Fitting a minibinder to the C2 domain of nicotinic receptor-associated protein 1

How can a small protein grip a surface where greasy side chains lie among histidines, arginines and exposed backbone? Covering the greasy parts is rewarding, but polar groups that lose their water need new partners. This is the problem posed by a site, built largely of strands, on the C2 domain of nicotinic receptor-associated protein 1 from Caenorhabditis elegans. All structures and outcomes here come from computer prediction, and real binding may differ.

Target sequence: KTGSITIYAEEDEKAEKIQFDVCGEGLDKKDFFGKSDPYLNFKRKFDDGSTHLIHRTEVKPKTLDPRWATVQINTQTLCAKDGDRPIIIECYDHDKWKKGEEPRGDAKFSRDDLIGTAQTTLNELLRGSSDAVEILL

Starting binder, 81 residues: EFEVEQLDENSVEISNEEGDLSILLSINPIYGLRFVSIIKKDKGISFEMDKDAYDVIKEFAGDEYDEFIEHIKEAFKILLQ

A model of the two together, with the target as the first chain:
């Protein structure tokens, strides 16, 4: 259930906005009928240790090697302009039909399976220069 | 048609059935921050909600601005009770 994601990050001239191109590889190898529907959560870690969701990709159906939409995020949103601030990346397998996880009272909350997590920083993503940075889940 | 899903206590996602538009609202009440992330087809943008955010939304949404704003307001109603 683990694999990798690859991030191509490019900042603008003033380092105020970052463009991410994100893809995955080997994100799930269940059985012939159990391919993943992967998506990613990007979370900013705050000084008190808490994390908060700042971006969630679209779900890519039935693929082990998704390529998600290009996203622009300003550095204030991503990391409060601190290139060493931890960014948490969570990869989930989306499944609306999960048995036992759809109680009527709280059906609004996500019940997807976690494929893997990783932590990085903007400075690490940019250190790849024009190359993608691979992050193991 | 659009579907509204609350992801957790502080986050709501609005998406269409075609899957080519989603709007995520996420709040952090401790730090007083409001985050918006919009994905339309193969492009996305993520930003903090402030006075200047409406210009960002209009540039990204174009003719769909009023629809995006209505959805964003709906998501805030869910999160702020």
């Amino acid at each position: 259930k683990t694999g990798s994601i690859t991030i191509y990050a490019e900042e603008d001239e003033k380092a105020e906005k970052i463009q991410f191109d994100v893809c995955g590889e080997g994100l799930d190898k269940k059985d012939f009928f159990g391919k993943s529907d992967p998506y990613l959560n990007f979370k900013r870690k705050f000084d008190d240790g808490s994390t908060h969701l700042i971006h969630r990709t679209e779900v890519k159906p039935k693929t082990l090697d998704p390529r998600w939409a290009t996203v622009q995020i300003n550095t204030q949103t991503l990391c409060a302009k601190d290139g060493d601030r931890p960014i948490i990346i969570e990869c989930y397998d989306h499944d609306k039909w999960k048995k036992g996880e759809e109680p009527r009272g709280d059906a609004k909350f996500s019940r997807d399976d976690l494929i893997g997590t990783a932590q990085t920083t903007l400075n690490e993503l940019l250190r790849g220069s024009s190359d993608a940075v691979e992050i193991l889940l | 048609e659009f579907e509204v899903e609350q992801l957790d206590e502080n986050s709501v996602e609005i998406s269409n059935e075609e899957g080519d538009l989603s709007i995520l609202l996420s709040i952090n009440p401790i730090y007083g921050l409001r985050f918006v992330s919009i994905i339309k087809k193969d492009k996305g943008i993520s930003f903090e909600m402030d006075k200047d955010a409406y210009d960002v939304i209009k540039e990204f949404a174009g003719d769909e601005y009023d629809e995006f704003i209505e959805h964003i307001k709906e998501a805030f109603k869910i999160l702020l009770q």

The binder meets the site mainly with its strands. Each round makes swaps in the current lead, the best design so far, and is compared with it. Residues belong to the binder unless marked as the target's.

Round 1. Is Phe35 to Leu, together with Glu48 to Asp, a favourable change? Result: no, it is predicted to be strongly unfavourable. In the lead, Phe35 on strand 4 nestles among the target's Phe46, His52, Ile54 and Thr77, while Glu48 on strand 5 forms a salt bridge with target Arg44. Both replacements are shorter and may fall short of these partners, but the variant cannot be placed reliably and neither swap can be singled out.

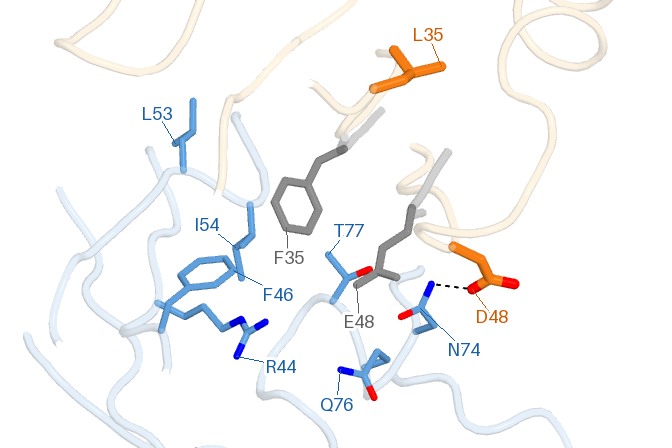
Phe35 to Leu and Glu48 to Asp near target Arg44, Phe46, Ile54 and Thr77, with old side chains gray, new ones orange and target residues blue. Throughout, dashed lines are the polar contacts of just the one model drawn; the text follows the consensus of the predictions, so the two can differ.

Round 2. Would the Glu13 to Ala variant bind better or worse than the current lead? Result: neither; the prediction is about the same, and the lead stays. Glu13 on strand 2 pairs with target Arg56, whereas alanine makes no lasting contact. The salt bridge seems dispensable, although the binder also sits differently, which clouds the comparison.

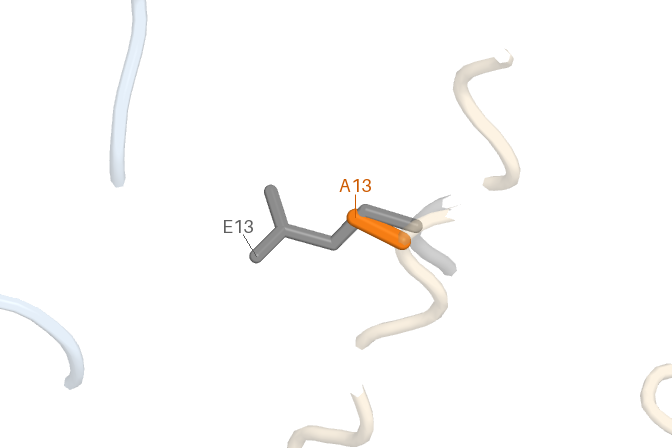
Glu13 to Ala, with the old binder laid onto the new pose and no target residue near enough to draw.

Round 3. Should we expect Glu3 to Thr and Leu7 to Phe to leave binding intact, or change it? Result: they should leave it intact, and neither is kept. On strand 1, position 3 has no persistent partner either way, and Phe7 rests against target Arg56 as leucine does. The larger ring appears to add little.

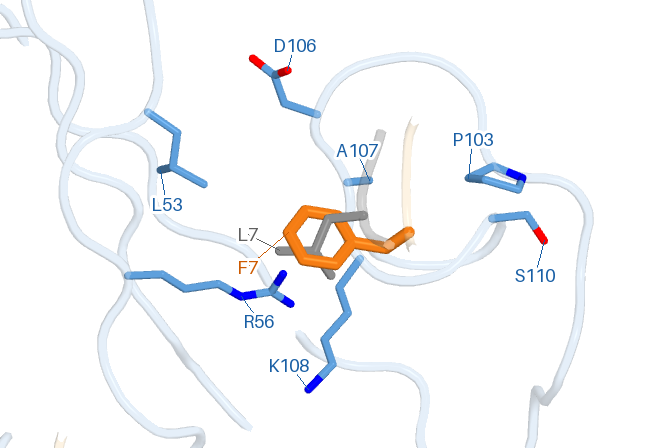
Leu7 to Phe, with target Leu53, Arg56 and Lys108.

Round 4. In what direction, if any, would Asn28 to His move binding? Result: upward in the prediction, and this becomes the current lead. Asn28 on strand 3 simply leans on target His52. Histidine keeps that contact, reaches target Phe46 and hydrogen-bonds to target Ser50, while its backbone bonds to target His52. A ring that is both flat and polar plausibly suits this mix of aromatic and hydroxyl neighbours.

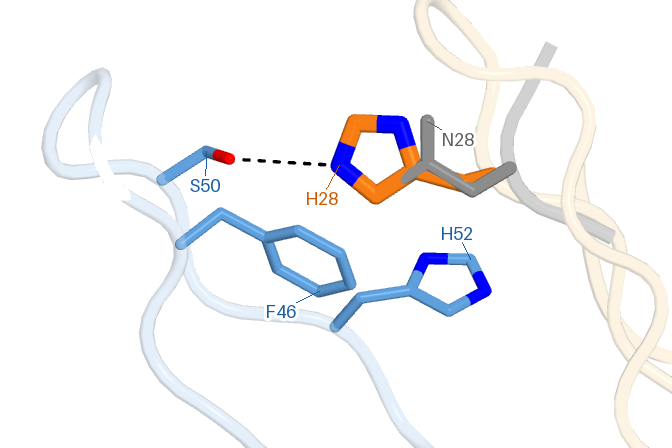
Asn28 to His, with target Phe46, Ser50 and His52.

Round 5. Could you say whether Pro29 to Tyr, with Asp42 to Leu, is favourable? Result: it is predicted to be highly unfavourable. Both sit in loops, where Pro29 grazes target His52 and Asp42 makes a backbone hydrogen bond with target Thr70. The variant has no trustworthy placement. Proline and aspartate often shape turns, so losing either might disturb the neighbouring strands.

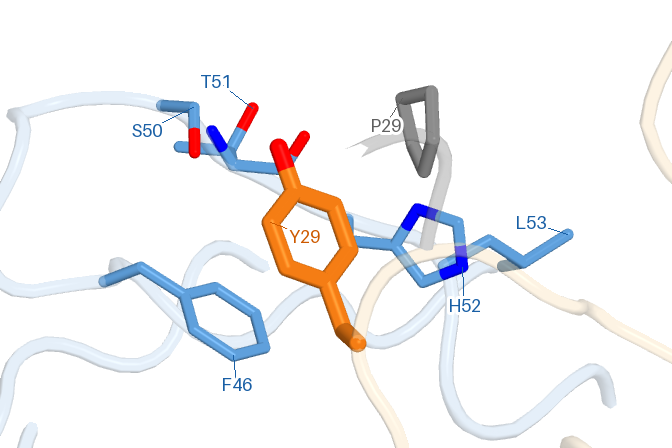
Pro29 to Tyr, with the variant laid onto the earlier design's pose beside target Phe46, Ser50 and His52.

Round 6. Would Gly44 to Ala plus Phe47 to Met bind better or worse? Result: better, by prediction, and both swaps join the current lead. On strand 5, Ala44 keeps glycine's backbone bonds to target Thr70 and Gln72 and adds a contact with target Val71. Position 47 is marginal, brushing target Asn74 and Thr77 before and only the threonine after. A methyl filling a small gap is an attractive explanation, but the swaps are not separated.

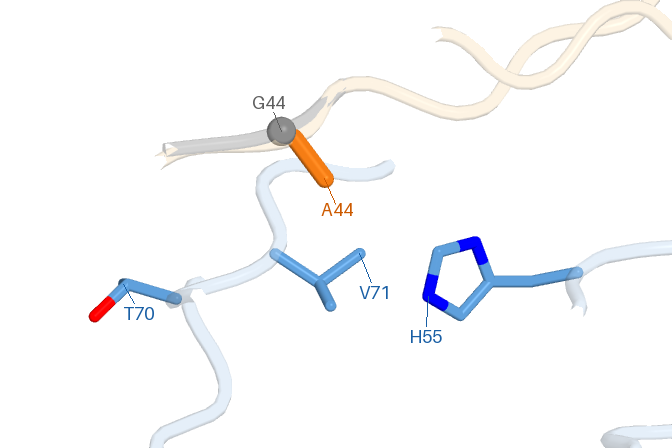
Gly44 to Ala, with target His55, Thr70 and Val71.

Round 7. Is Ser26 to Leu likely to preserve binding, or alter it? Result: alter it, with a large predicted loss. Ser26 on strand 3 hydrogen-bonds to target His52 and the backbone of target Leu53. Leucine trades those bonds for contact with target Leu53 and Ile54, and Gln6, Leu7 and Glu9 lose their contacts too. Greasy bulk apparently cannot replace a small hydroxyl that satisfies polar partners.

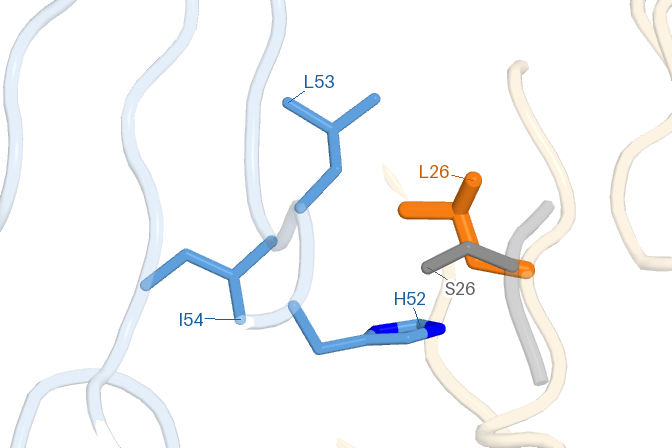
Ser26 to Leu, with target His52, Leu53 and Ile54.

Round 8. Which way would Leu24 to Gly and Met47 to Gln move binding? Result: steeply downward in the model, with no dependable pose. In the lead, Leu24 on strand 3 covers target Leu53 and His55, while Met47 only skims target Thr77. Glycine removes that cover and can loosen a strand, making it the likelier cause, though glutamine may contribute.

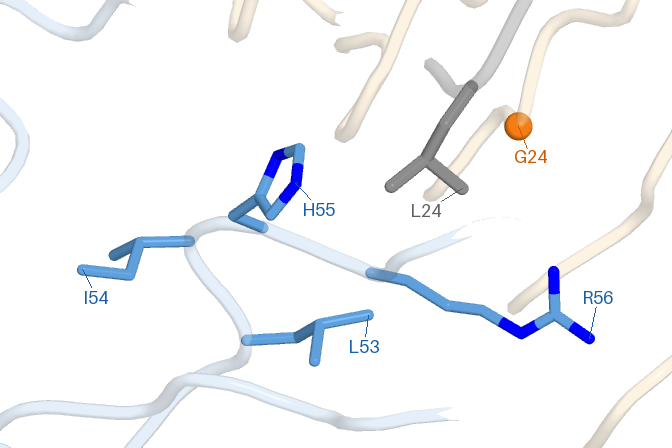
Leu24 to Gly, with target Leu53, Ile54 and His55.

Round 9. Do Gln6 to Val and Ser11 to Phe make a favourable pair? Result: no, predicted binding is weaker. Ser11 on strand 2 hardly reaches target Leu53, whereas phenylalanine engages it along with target His52 and Gly105. Meanwhile position 6 leaves target Phe109, Leu7 leaves target Arg56, and Leu24 leaves target His55. The new contacts may come at the expense of a better existing fit.

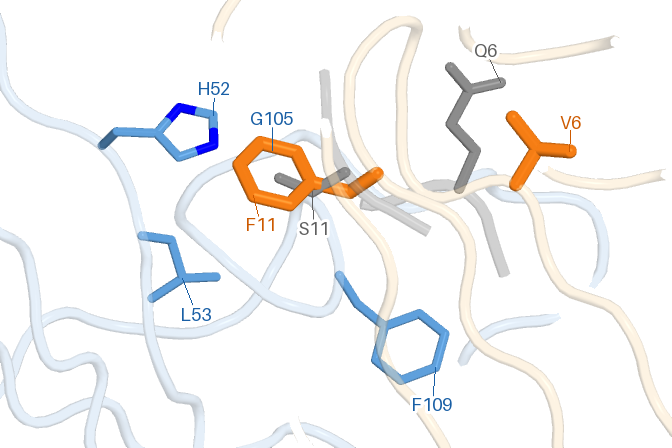
Ser11 to Phe and Gln6 to Val, with target His52, Leu53, Gly105 and Phe109.

Round 10. Would Leu7 to Ile with Tyr31 to Glu bind better or worse than the lead? Result: about the same in the model, so the lead stands. Ile7 still lies against target Arg56. In its loop, Glu31 retains tyrosine's contact with target Phe46 but not with target Asp48. Neither spot seems to demand a precise shape.

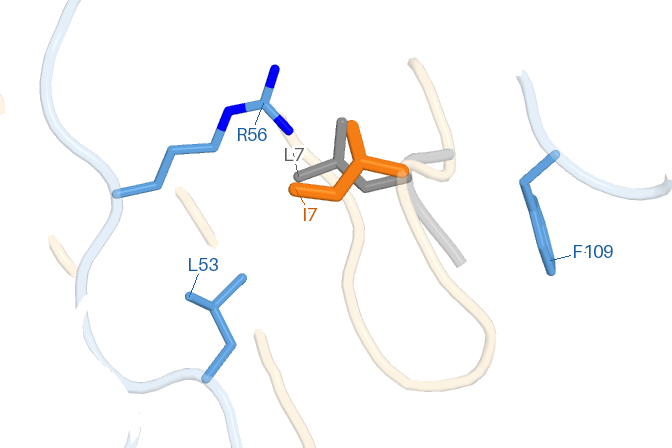
Leu7 to Ile, with target Leu53, Arg56 and Phe109.

Round 11. Should we expect Phe35 to Met to leave binding intact? Result: no, a change for the worse is predicted. Methionine still touches target Ile54 and Thr77 but gives up target Phe46 and His52, and Leu24 slips off target His55. A flexible chain seems a poor substitute for a flat ring among aromatic neighbours, which would also fit the leucine in round 1.

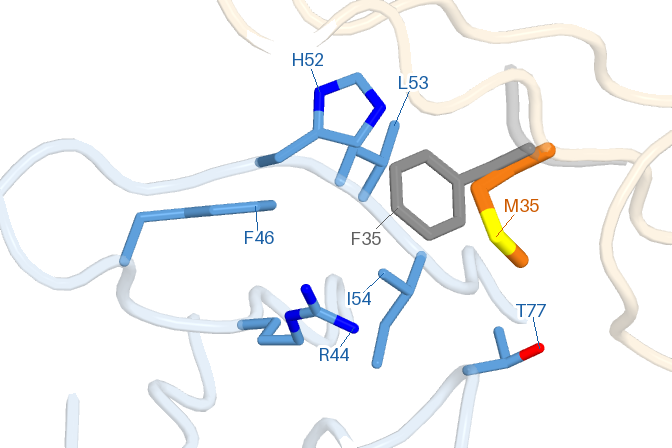
Phe35 to Met, with target Phe46, His52, Ile54 and Thr77.

Round 12. In what direction would Leu7 to Glu and Glu48 to Asp move binding? Result: it is predicted to stay put, and neither swap is kept. Glu7 turns a simple contact with target Arg56 into a salt bridge. Asp48 loses the bridge to target Arg44 but hydrogen-bonds to target Thr77. Gain and loss could cancel, or both could be minor. Tolerance of Asp48 here points toward Leu35 as the trouble in round 1.

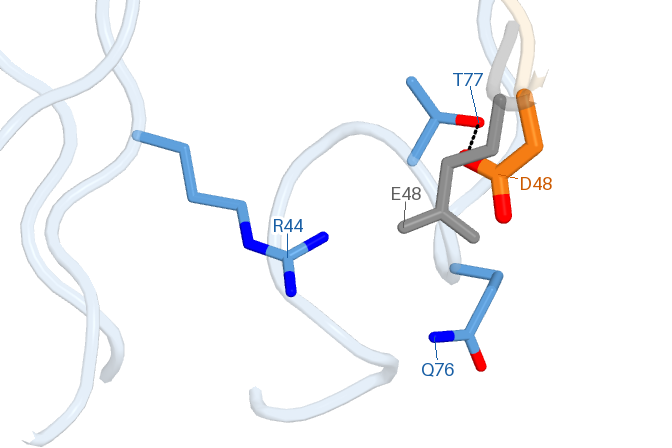
Glu48 to Asp, with target Arg44, Gln76 and Thr77.

Round 13. Is Ser37 to Glu, alongside Ile39 to Lys, favourable? Result: no, it is computed to be unfavourable. On strand 4, Glu37 keeps serine's hydrogen bond to target His55, and both new residues bond to the backbone of target Arg56. However, isoleucine's contacts with target His55, Thr57 and Glu58 vanish, and lysine brings a positive charge near that arginine. Repulsion and lost packing may outweigh the added bonds.

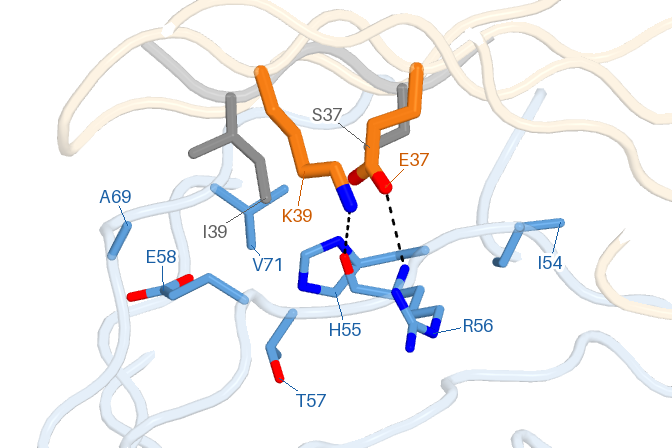
Ile39 to Lys and Ser37 to Glu, with target His55, Arg56, Thr57 and Glu58.

Round 14. Would Glu13 to Gln with Ala44 to Ile bind better or worse? Result: much worse, according to the model. Gln13 drops the bridge to target Arg56, a loss tolerated in round 2. Ile44 keeps its backbone bonds but exchanges target Val71 for target His55, Thr57 and Ala69, while Leu24 and Ser37 lose hold of that histidine. Crowding at position 44 is the more likely cause.

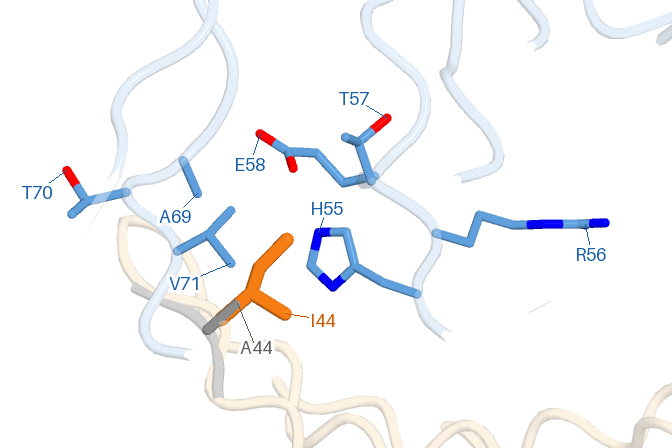
Ala44 to Ile, with target His55, Thr57, Ala69 and Val71.

Round 15. Should we expect Ala44 to His to preserve binding, or change it? Result: change it, with a sharp predicted decline. Histidine retains the backbone bonds and the contact with target Val71, and also presses on target His55. Ile39 loses target His55 and Thr57, and Asp42 loses its backbone bond to target Thr70. This lone swap suggests that a large side chain here displaces its neighbours.

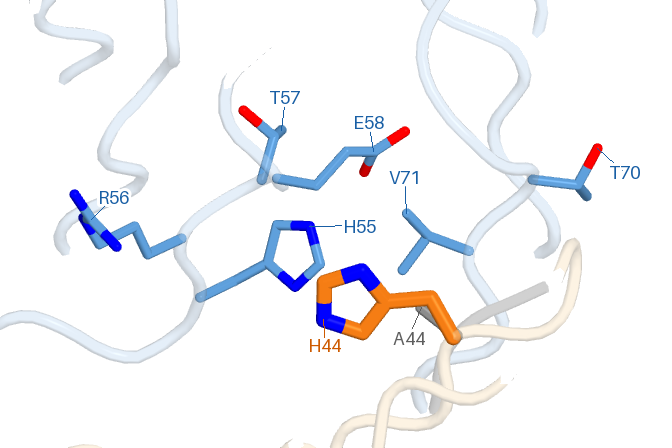
Ala44 to His, with target His55, Thr57, Thr70 and Val71.

Round 16. Which way, if any, would Ile45 to Val and Glu48 to Pro move binding? Result: neither way in the prediction, so the lead is unchanged. Position 45 on strand 5 only brushes the target in either form. Pro48 gives up target Arg44 and Thr77 and settles against target Asn74, to which Ser46 gains a backbone bond. That may compensate, and the salt bridge again looks optional.

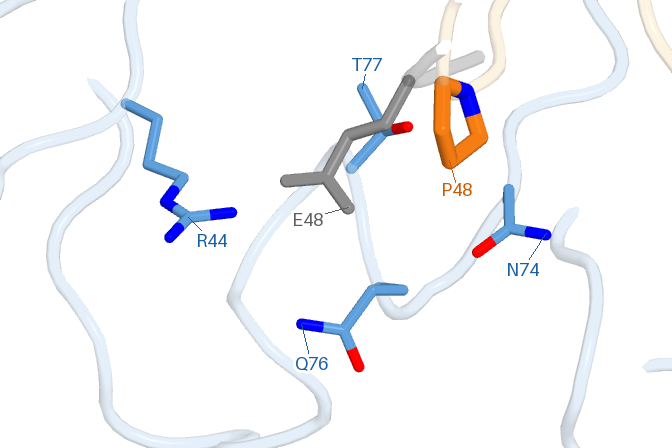
Glu48 to Pro, with target Arg44, Asn74 and Thr77.

Round 17. Is Ala44 to Trp with Glu48 to Gln a favourable change? Result: no, it is predicted to be very unfavourable, and no reliable pose emerges. Gln48 removes the charge that pairs with target Arg44, but other variants manage without that bridge. Tryptophan, far larger than the alanine beside target Val71, is the stronger suspect.

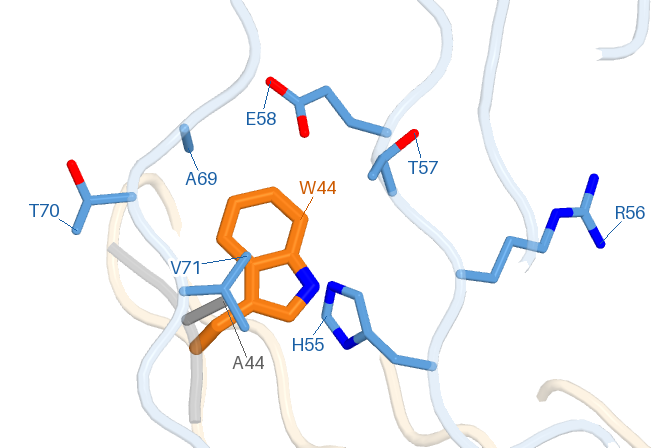
Ala44 to Trp, with target His55, Thr57, Thr70 and Val71.

The best design overall comes from round 6 and carries Asn28 to His, Gly44 to Ala and Phe47 to Met. It is predicted to bind far better than the starting design, with a confidently modelled interface.

Final sequence: EFEVEQLDENSVEISNEEGDLSILLSIHPIYGLRFVSIIKKDKAISMEMDKDAYDVIKEFAGDEYDEFIEHIKEAFKILLQ

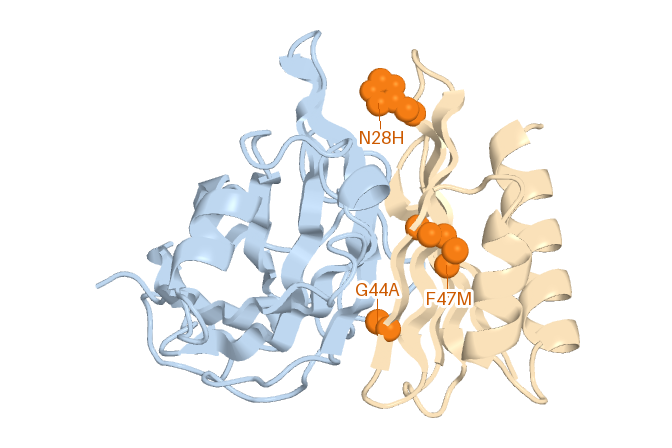
The whole final complex, with the target pale blue, the binder pale orange and side chains that differ from the start as orange spheres.

So what does this target want? The predictions favour rings beside target Phe46 and His52: phenylalanine at binder position 35 and a hydrogen-bonding histidine at 28. They favour a small hydroxyl at 26 and, less certainly because these were changed in pairs, hydrophobic side chains at 24 and 39 around target His55. The backbone at 42, 44 and 46 pairs with the target strand at Thr70 and Gln72, and position 44 needs to stay small, with alanine in the best design.

Positions 7, 13, 31 and 48 appear more forgiving, and the salt bridges tested seem optional. The predictions argue against bulk at 44, a greasy residue at 26 and loss of the ring at 35. More tentatively, they discourage a positive charge at 39, near target Arg56, and replacing the loop residues Pro29 and Asp42 together.